Q: The target is the protein ISD11 from Hanseniaspora, with this sequence: MSAAAKTVLNTSKHLNEQTISSLKASYMNNIQLFTNYNFREYFKRKYSKEFDTLHKEFIANDASAVNHYYKLTEELRLIKRQTIINQLYKFDELIVESK

The starting binder is a nanobody: QVKLQESGGGLVQPGESLTLSCAVSVRSFSTYMMGWYRQAPGKQREMVASILPEGLTFYLDSVKGRFTVSRDNTKNTVKLQMNSLKPEDTAIYYCNANRLVGRGDYDYWGQGTQVTVSS

Co-folded model of the target and the binder:
Amino acid sequence: MSAAAKTVLNTSKHLNEQTISSLKASYMNNIQLFTNYNFREYFKRKYSKEFDTLHKEFIANDASAVNHYYKLTEELRLIKRQTIINQLYKFDELIVESK
Amino acid sequence: QVKLQESGGGLVQPGESLTLSCAVSVRSFSTYMMGWYRQAPGKQREMVASILPEGLTFYLDSVKGRFTVSRDNTKNTVKLQMNSLKPEDTAIYYCNANRLVGRGDYDYWGQGTQVTVSS
Repeated sequence: MSAAAKTVLNTSKHLNEQTISSLKASYMNNIQLFTNYNFREYFKRKYSKEFDTLHKEFIANDASAVNHYYKLTEELRLIKRQTIINQLYKFDELIVESK
Repeated sequence: QVKLQESGGGLVQPGESLTLSCAVSVRSFSTYMMGWYRQAPGKQREMVASILPEGLTFYLDSVKGRFTVSRDNTKNTVKLQMNSLKPEDTAIYYCNANRLVGRGDYDYWGQGTQVTVSS
């Protein structure tokens, strides 16, 4: 499959204004769960910059936009997994305190 | 009960390398985001590098490409490889363990290790 054909397929299905906006919203919603204010502000700033870059790449039809989008998708999956693990241990903390 | 112990600091020349290590005594090490912070005299403490249990890393812009953070979840250790050291890297370096979500009393710090870069 040529790079041009791969780019067209990915743009028409996965990479568009709505999917970029939805991915950013998912990041910001998950970051709002962070307990530590400094982590929240750091992650907000970092990923706001990442999405500004991605949007510029998308508008310019830069070939790197597809890989950048997938990288951000994978990073969010890891962050969400860690958030879930931390929430499970939050319940364990309450059990320990009751004793 | 939670203990973080840094080691590996010292005096080096510009351009040289150091490896910092942090030994962590805590249950469920794999639930913590580990980090390295530094504080130079008269400055605020700043995050240098952080790493999630699954290996996703974050870096201060001025150290990207020179510093590498890593962790060994089976040995409960965190390392910071510092290459191409510059005088502005001079600081006390602290190991930190925290969680992304949870109670605030899970924010743990080591005592720090001095890194000095001089000509």

How does it sit on the target?

A: Every structure and verdict on binding here comes from computation rather than experiment. Numbering runs sequentially along each chain.

The site is mostly helical. In the binder's CDR1, S28 and T31 lie against target Y89. CDR2 follows the target from E75 to Q82, while its F58 rests among target Y42, F43, K46 and Y47. In CDR3, L100 touches target F34 and Q82 and pairs its backbone with that of target T35.

Q: What does L56->Y + R103->F do to the binder?

A: It is expected to hurt badly. In the parent, meaning the best design so far, L56 fits against target E75 and I79, while R103 only grazes target E93. The variant cannot be placed reliably, so there are no new contacts to explain the drop.

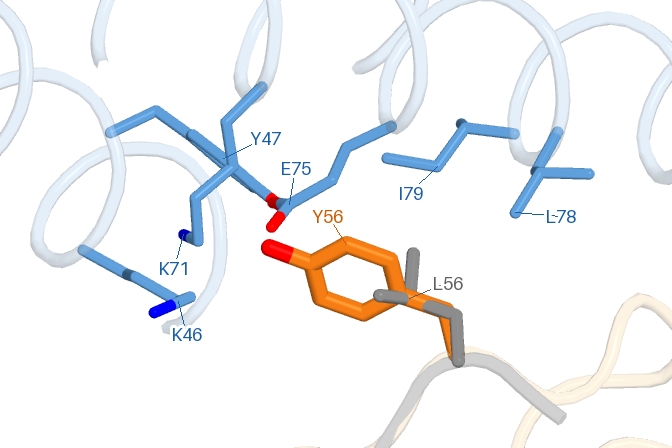
L56->Y overlaid on the parent's pose, with the old side chain gray, the new one orange, and target residues including E75, L78 and I79 blue. Only one of the repeated predictions is pictured each time, with dashes for its possible hydrogen bonds; the text goes by what most predictions agree on, which may be fewer bonds.

Q: And R99->K + L100->V?

A: That is far inferior by the score, and its pose is uncertain. The parent's R99 lies against target N86 and Y89, and L100 makes backbone hydrogen bonds to target T35 and N86. A shorter, beta-branched valine might disturb that arrangement, though the lysine could also be responsible.

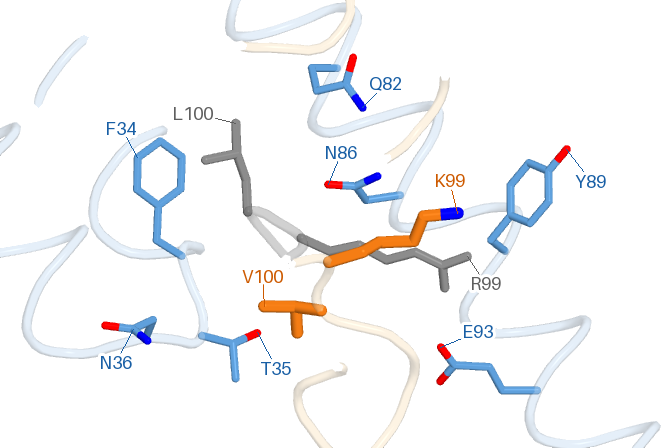
R99->K + L100->V overlaid on the parent's pose, near target F34, T35, N86 and Y89.

Q: How does P53->S + L56->F fare?

A: It is expected to hurt a great deal. Serine hydrogen-bonds to target Q82, where proline only makes contact, and phenylalanine trades target I79 for L78. Meanwhile, binder V101 and G102 lose their backbone bonds to target N86 and T35, which may outweigh the local gain.

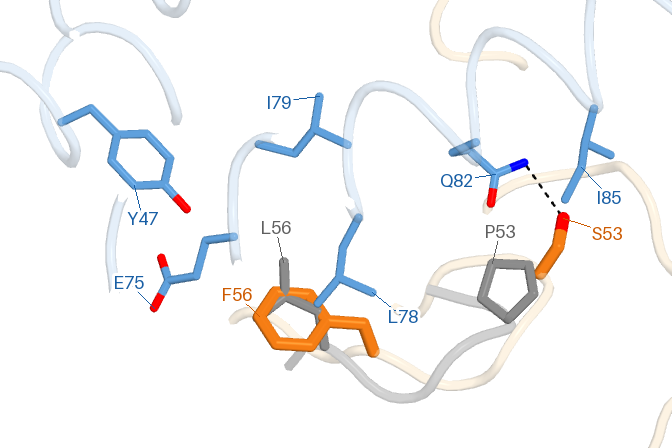
P53->S + L56->F beside target E75, L78, I79 and Q82.

Q: What about S28->G + L56->F + Y59->F?

A: By the score it is much inferior, so the starting design remains the parent. There, S28 touches target Y89, L56 meets target E75 and I79, and Y59 brushes target Y42. With no dependable model of the new complex, the cause stays open.

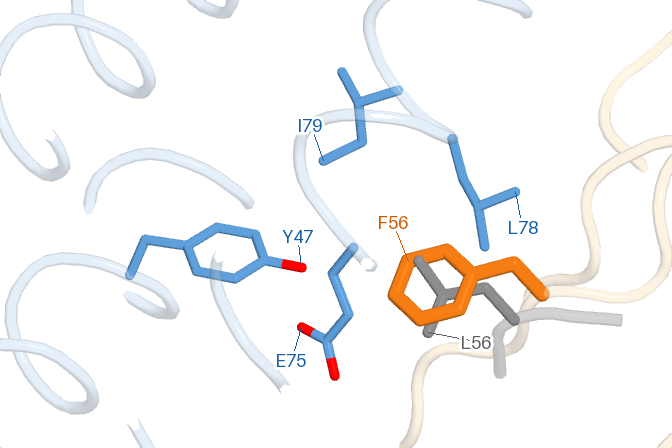
L56->F with target Y47, E75, L78 and I79.

Q: What comes of S28->Y + S30->L?

A: This step is expected to help, and it becomes the parent. Tyrosine keeps the contact with target Y89 and reaches D92 as well. Binder position 30 goes from skimming target Q82 to bonding with it through the backbone, and binder R99 gains a salt bridge to target D92. The credit cannot be divided from this step alone.

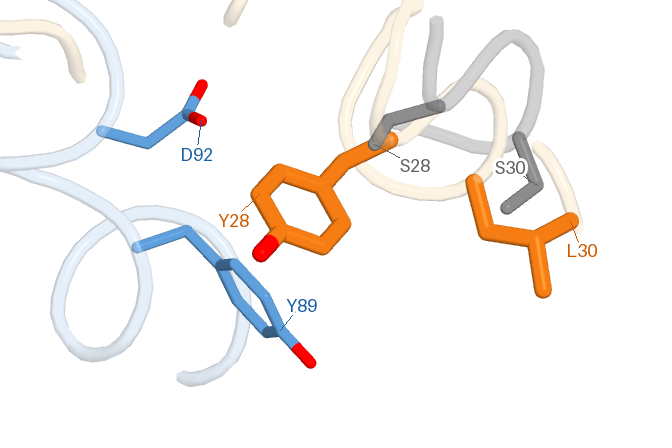
S28->Y + S30->L with target Y89 and D92.

Q: And P53->G?

A: It is superior by the score and is carried forward. Proline's contact with target Q82 becomes a backbone hydrogen bond. Glycine has the amide hydrogen that proline lacks, and its flexibility may let the loop settle. Binder L30, L52 and L56 gain contacts with target I85, Q82 and L78 respectively, although R99 loses its new salt bridge.

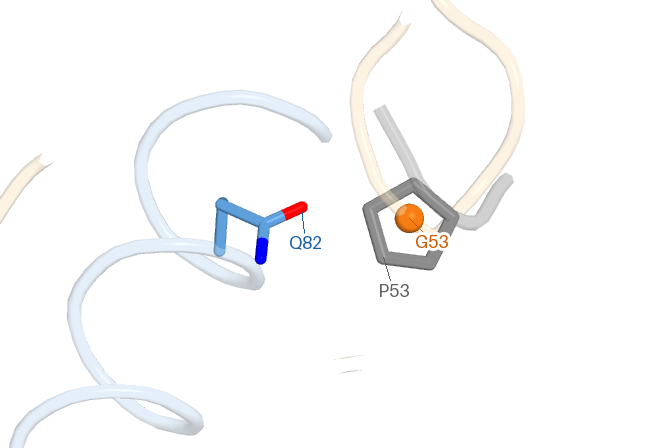
P53->G next to target Q82.

Q: How does M33->V + E54->V compare?

A: The pair is expected to help, and both mutations stay. Binder position 33 touches target F39 either way. At 54, valine gives up a salt bridge to target R81 but nestles against L78, R81 and Q82, with a backbone bond to Q82. Nonpolar contact may suit this patch better than charge. Binder N98, R99 and L100 also gain hydrogen bonds to target N36.

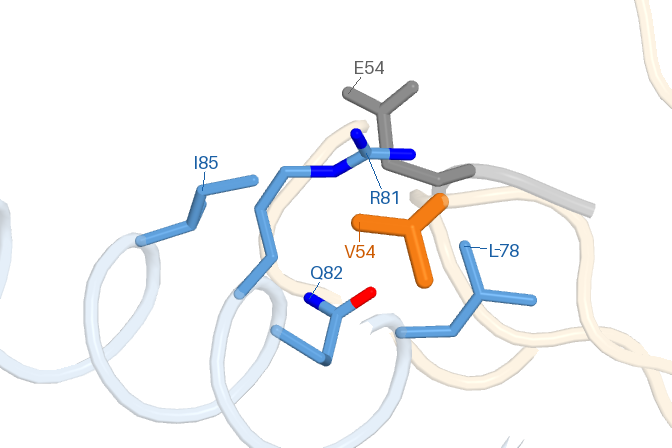
E54->V among target L78, R81, Q82 and I85.

Q: What does T57->A do?

A: It leaves the score about level, and the parent keeps T57. Neither residue has a lasting contact with the target, which probably explains the indifference.

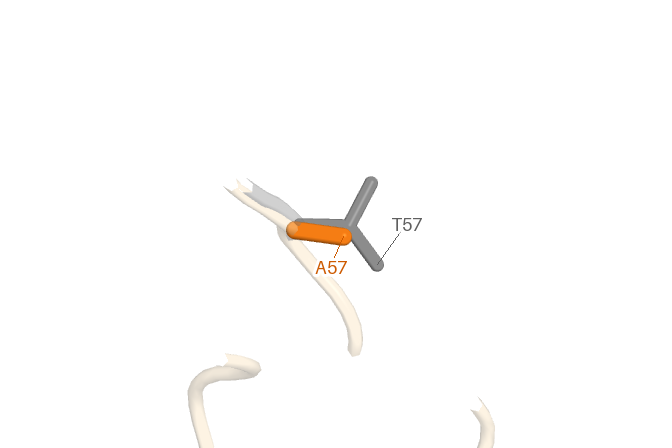
T57->A, with no target residue near enough to draw.

Q: And Y28->M + L56->W + L100->T?

A: The result is far inferior by the score. Three interface residues change together: Y28 hydrogen-bonds to target D92, L56 covers target E75, L78 and I79, and L100 sits among target F34, F39 and F43. A small polar threonine seems poorly suited to that aromatic cluster, but the variant has no trustworthy pose to confirm it.

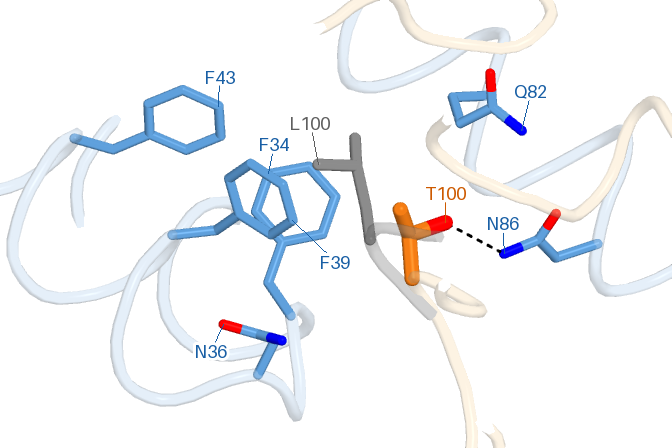
L100->T with target F34, N36, F39 and F43.

Q: What happens with L56->F + D105->E?

A: It is expected to hurt, and the parent stands. Binder position 105 makes no consistent contact in either form. Phenylalanine at 56 leaves target I79 and touches F43, while binder L100 loses F43 and binder F58 loses target K46 and Y47. The larger ring may be crowding its neighbors.

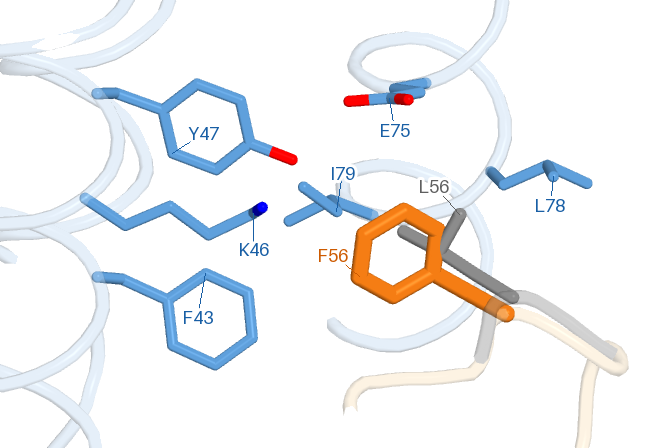
L56->F near target F43, K46, Y47, E75, L78 and I79.

Q: What about Y28->S?

A: The score is essentially unchanged, so Y28 stays. Serine still touches target Y89 but loses the contact and hydrogen bond with D92. Binder R99 picks up a hydrogen bond to target Y89, perhaps compensating. The tyrosine therefore looks dispensable in this parent.

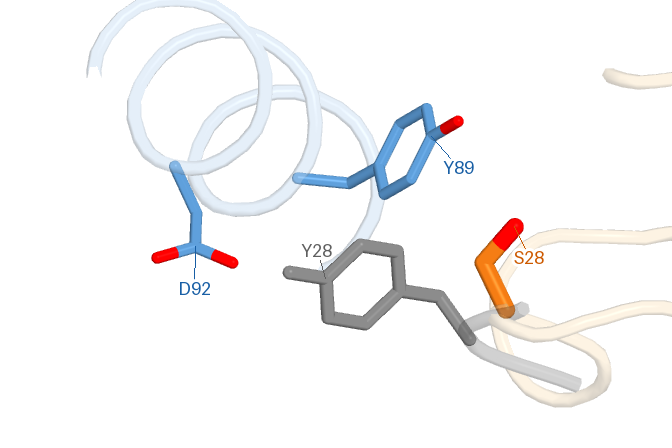
Y28->S beside target Y89 and D92.

Q: How does Y28->R + R103->Y + Y108->R turn out?

A: It is superior by the score and becomes the parent. R28 forms a salt bridge with target D92 where tyrosine offers a hydrogen bond, and position 108, previously without a stable contact, bridges to target E93. Position 103 moves from target L94 to T35, K90 and F91, pairing backbones with K90. The arginines plausibly complement the target's acidic loop, but no mutation is tested alone.

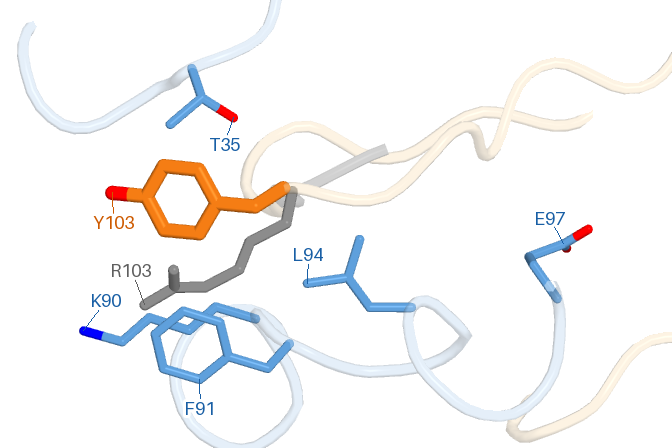
R103->Y with target T35, K90, F91 and L94.

Q: And R28->D + N98->Q?

A: That step is inferior by the score. Aspartate keeps the contact with target Y89 but loses the salt bridge to D92, as do binder R27 and R99. Repulsion between the two acids is a reasonable guess. Binder Q98 still touches target F39 and adds a hydrogen bond to N36, so its share is unclear.

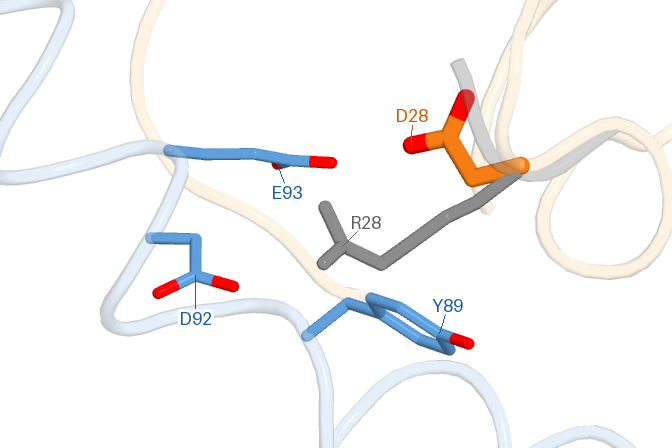
R28->D near target Y89, D92 and E93.

Q: What is the effect of N98->Y + G104->R?

A: It is expected to hurt severely. Tyrosine retains the contact with target F39, and position 104 goes from glancing contacts to a backbone bond with target E93. Those changes do not explain the drop. Elsewhere, despite some gains, binder R27, V33 and F58 lose interactions with target D92, F39 and Y42 respectively, suggesting that the added bulk unsettles the wider fit.

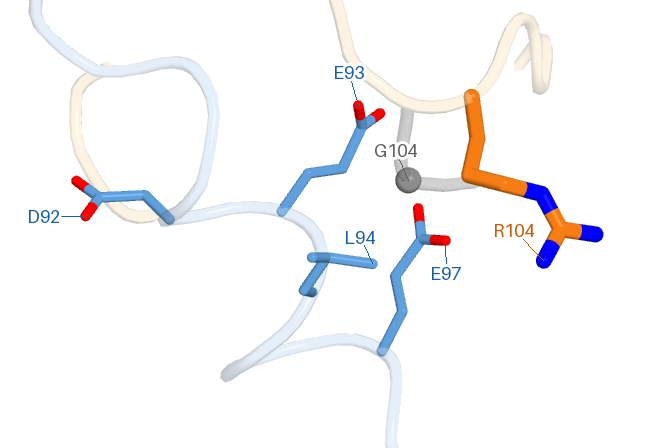
G104->R alongside target D92, E93, L94 and E97.

Q: How about R28->I + G102->L?

A: The variant is inferior to the parent by the score. Isoleucine touches target Y89 but cannot form a salt bridge with D92. Leucine keeps the backbone bond to target T35 and adds contact with N36, yet its neighbors V101 and Y103 let go of target F34 and T35. Either mutation could carry the cost.

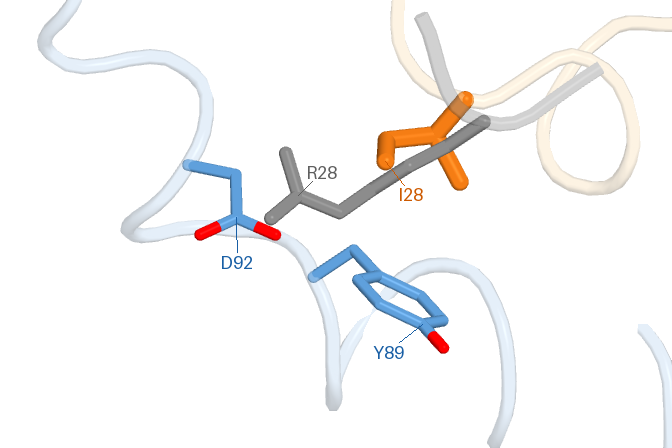
R28->I with target Y89 and D92.

Q: And R28->S + V54->D?

A: This is expected to hurt greatly, and the binder shifts on the target. Serine makes a hydrogen bond to target D92 in place of the salt bridge. Aspartate bridges to target R81 but loses valine's contact and backbone bond with Q82. Binder L30 and N98 also part from target I85 and F39. Pairing with R81 apparently does not make up for these losses.

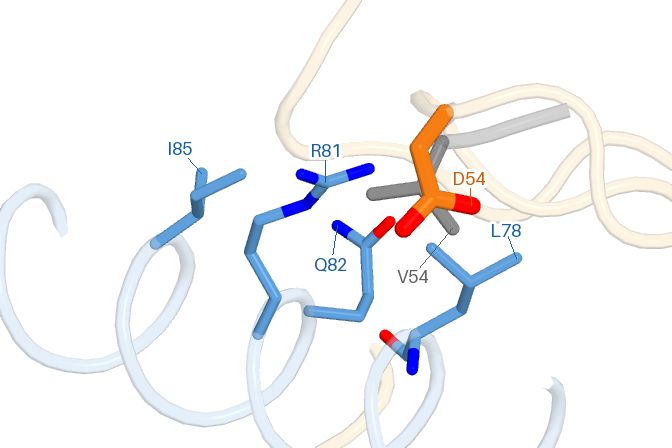
V54->D among target L78, R81, Q82 and I85.

Q: Which design is best overall?

A: The one carrying S28->R + S30->L + M33->V + P53->G + E54->V + R103->Y + Y108->R. It is far superior to the start by the score, and its interface is predicted with confidence.

Its sequence is: QVKLQESGGGLVQPGESLTLSCAVSVRRFLTYVMGWYRQAPGKQREMVASILGVGLTFYLDSVKGRFTVSRDNTKNTVKLQMNSLKPEDTAIYYCNANRLVGYGDYDRWGQGTQVTVSS

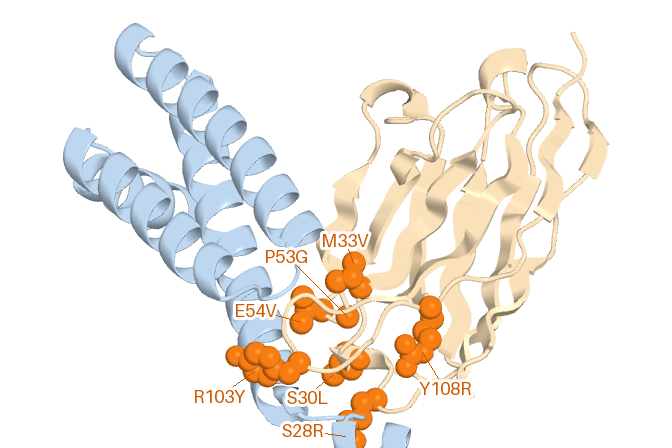
The whole final complex, with the target pale blue, the binder pale orange, and side chains that differ from the start as orange spheres.

Q: So what does this target want from a binder?

A: The predictions favor hydrophobic side chains on the target's aromatic surface: binder F58 against Y42, F43 and Y47, and binder L100 among F34, F39 and F43, with the CDR3 backbone bonded to target T35 and N36. Along the neighboring helix, they favor glycine at binder position 53 and aliphatic residues at 30, 54 and 56, with backbone bonds converging on target Q82. Around target K90 to E93, they favor arginines at binder 28 and 108 together with tyrosine at 103.

They disfavor aromatic rings at binder 56, smaller beta-branched residues at 100, acids at 28 or 54, and extra bulk at 98, 102 or 104. Each of those warnings comes from combined mutations, so it is a lead rather than a rule.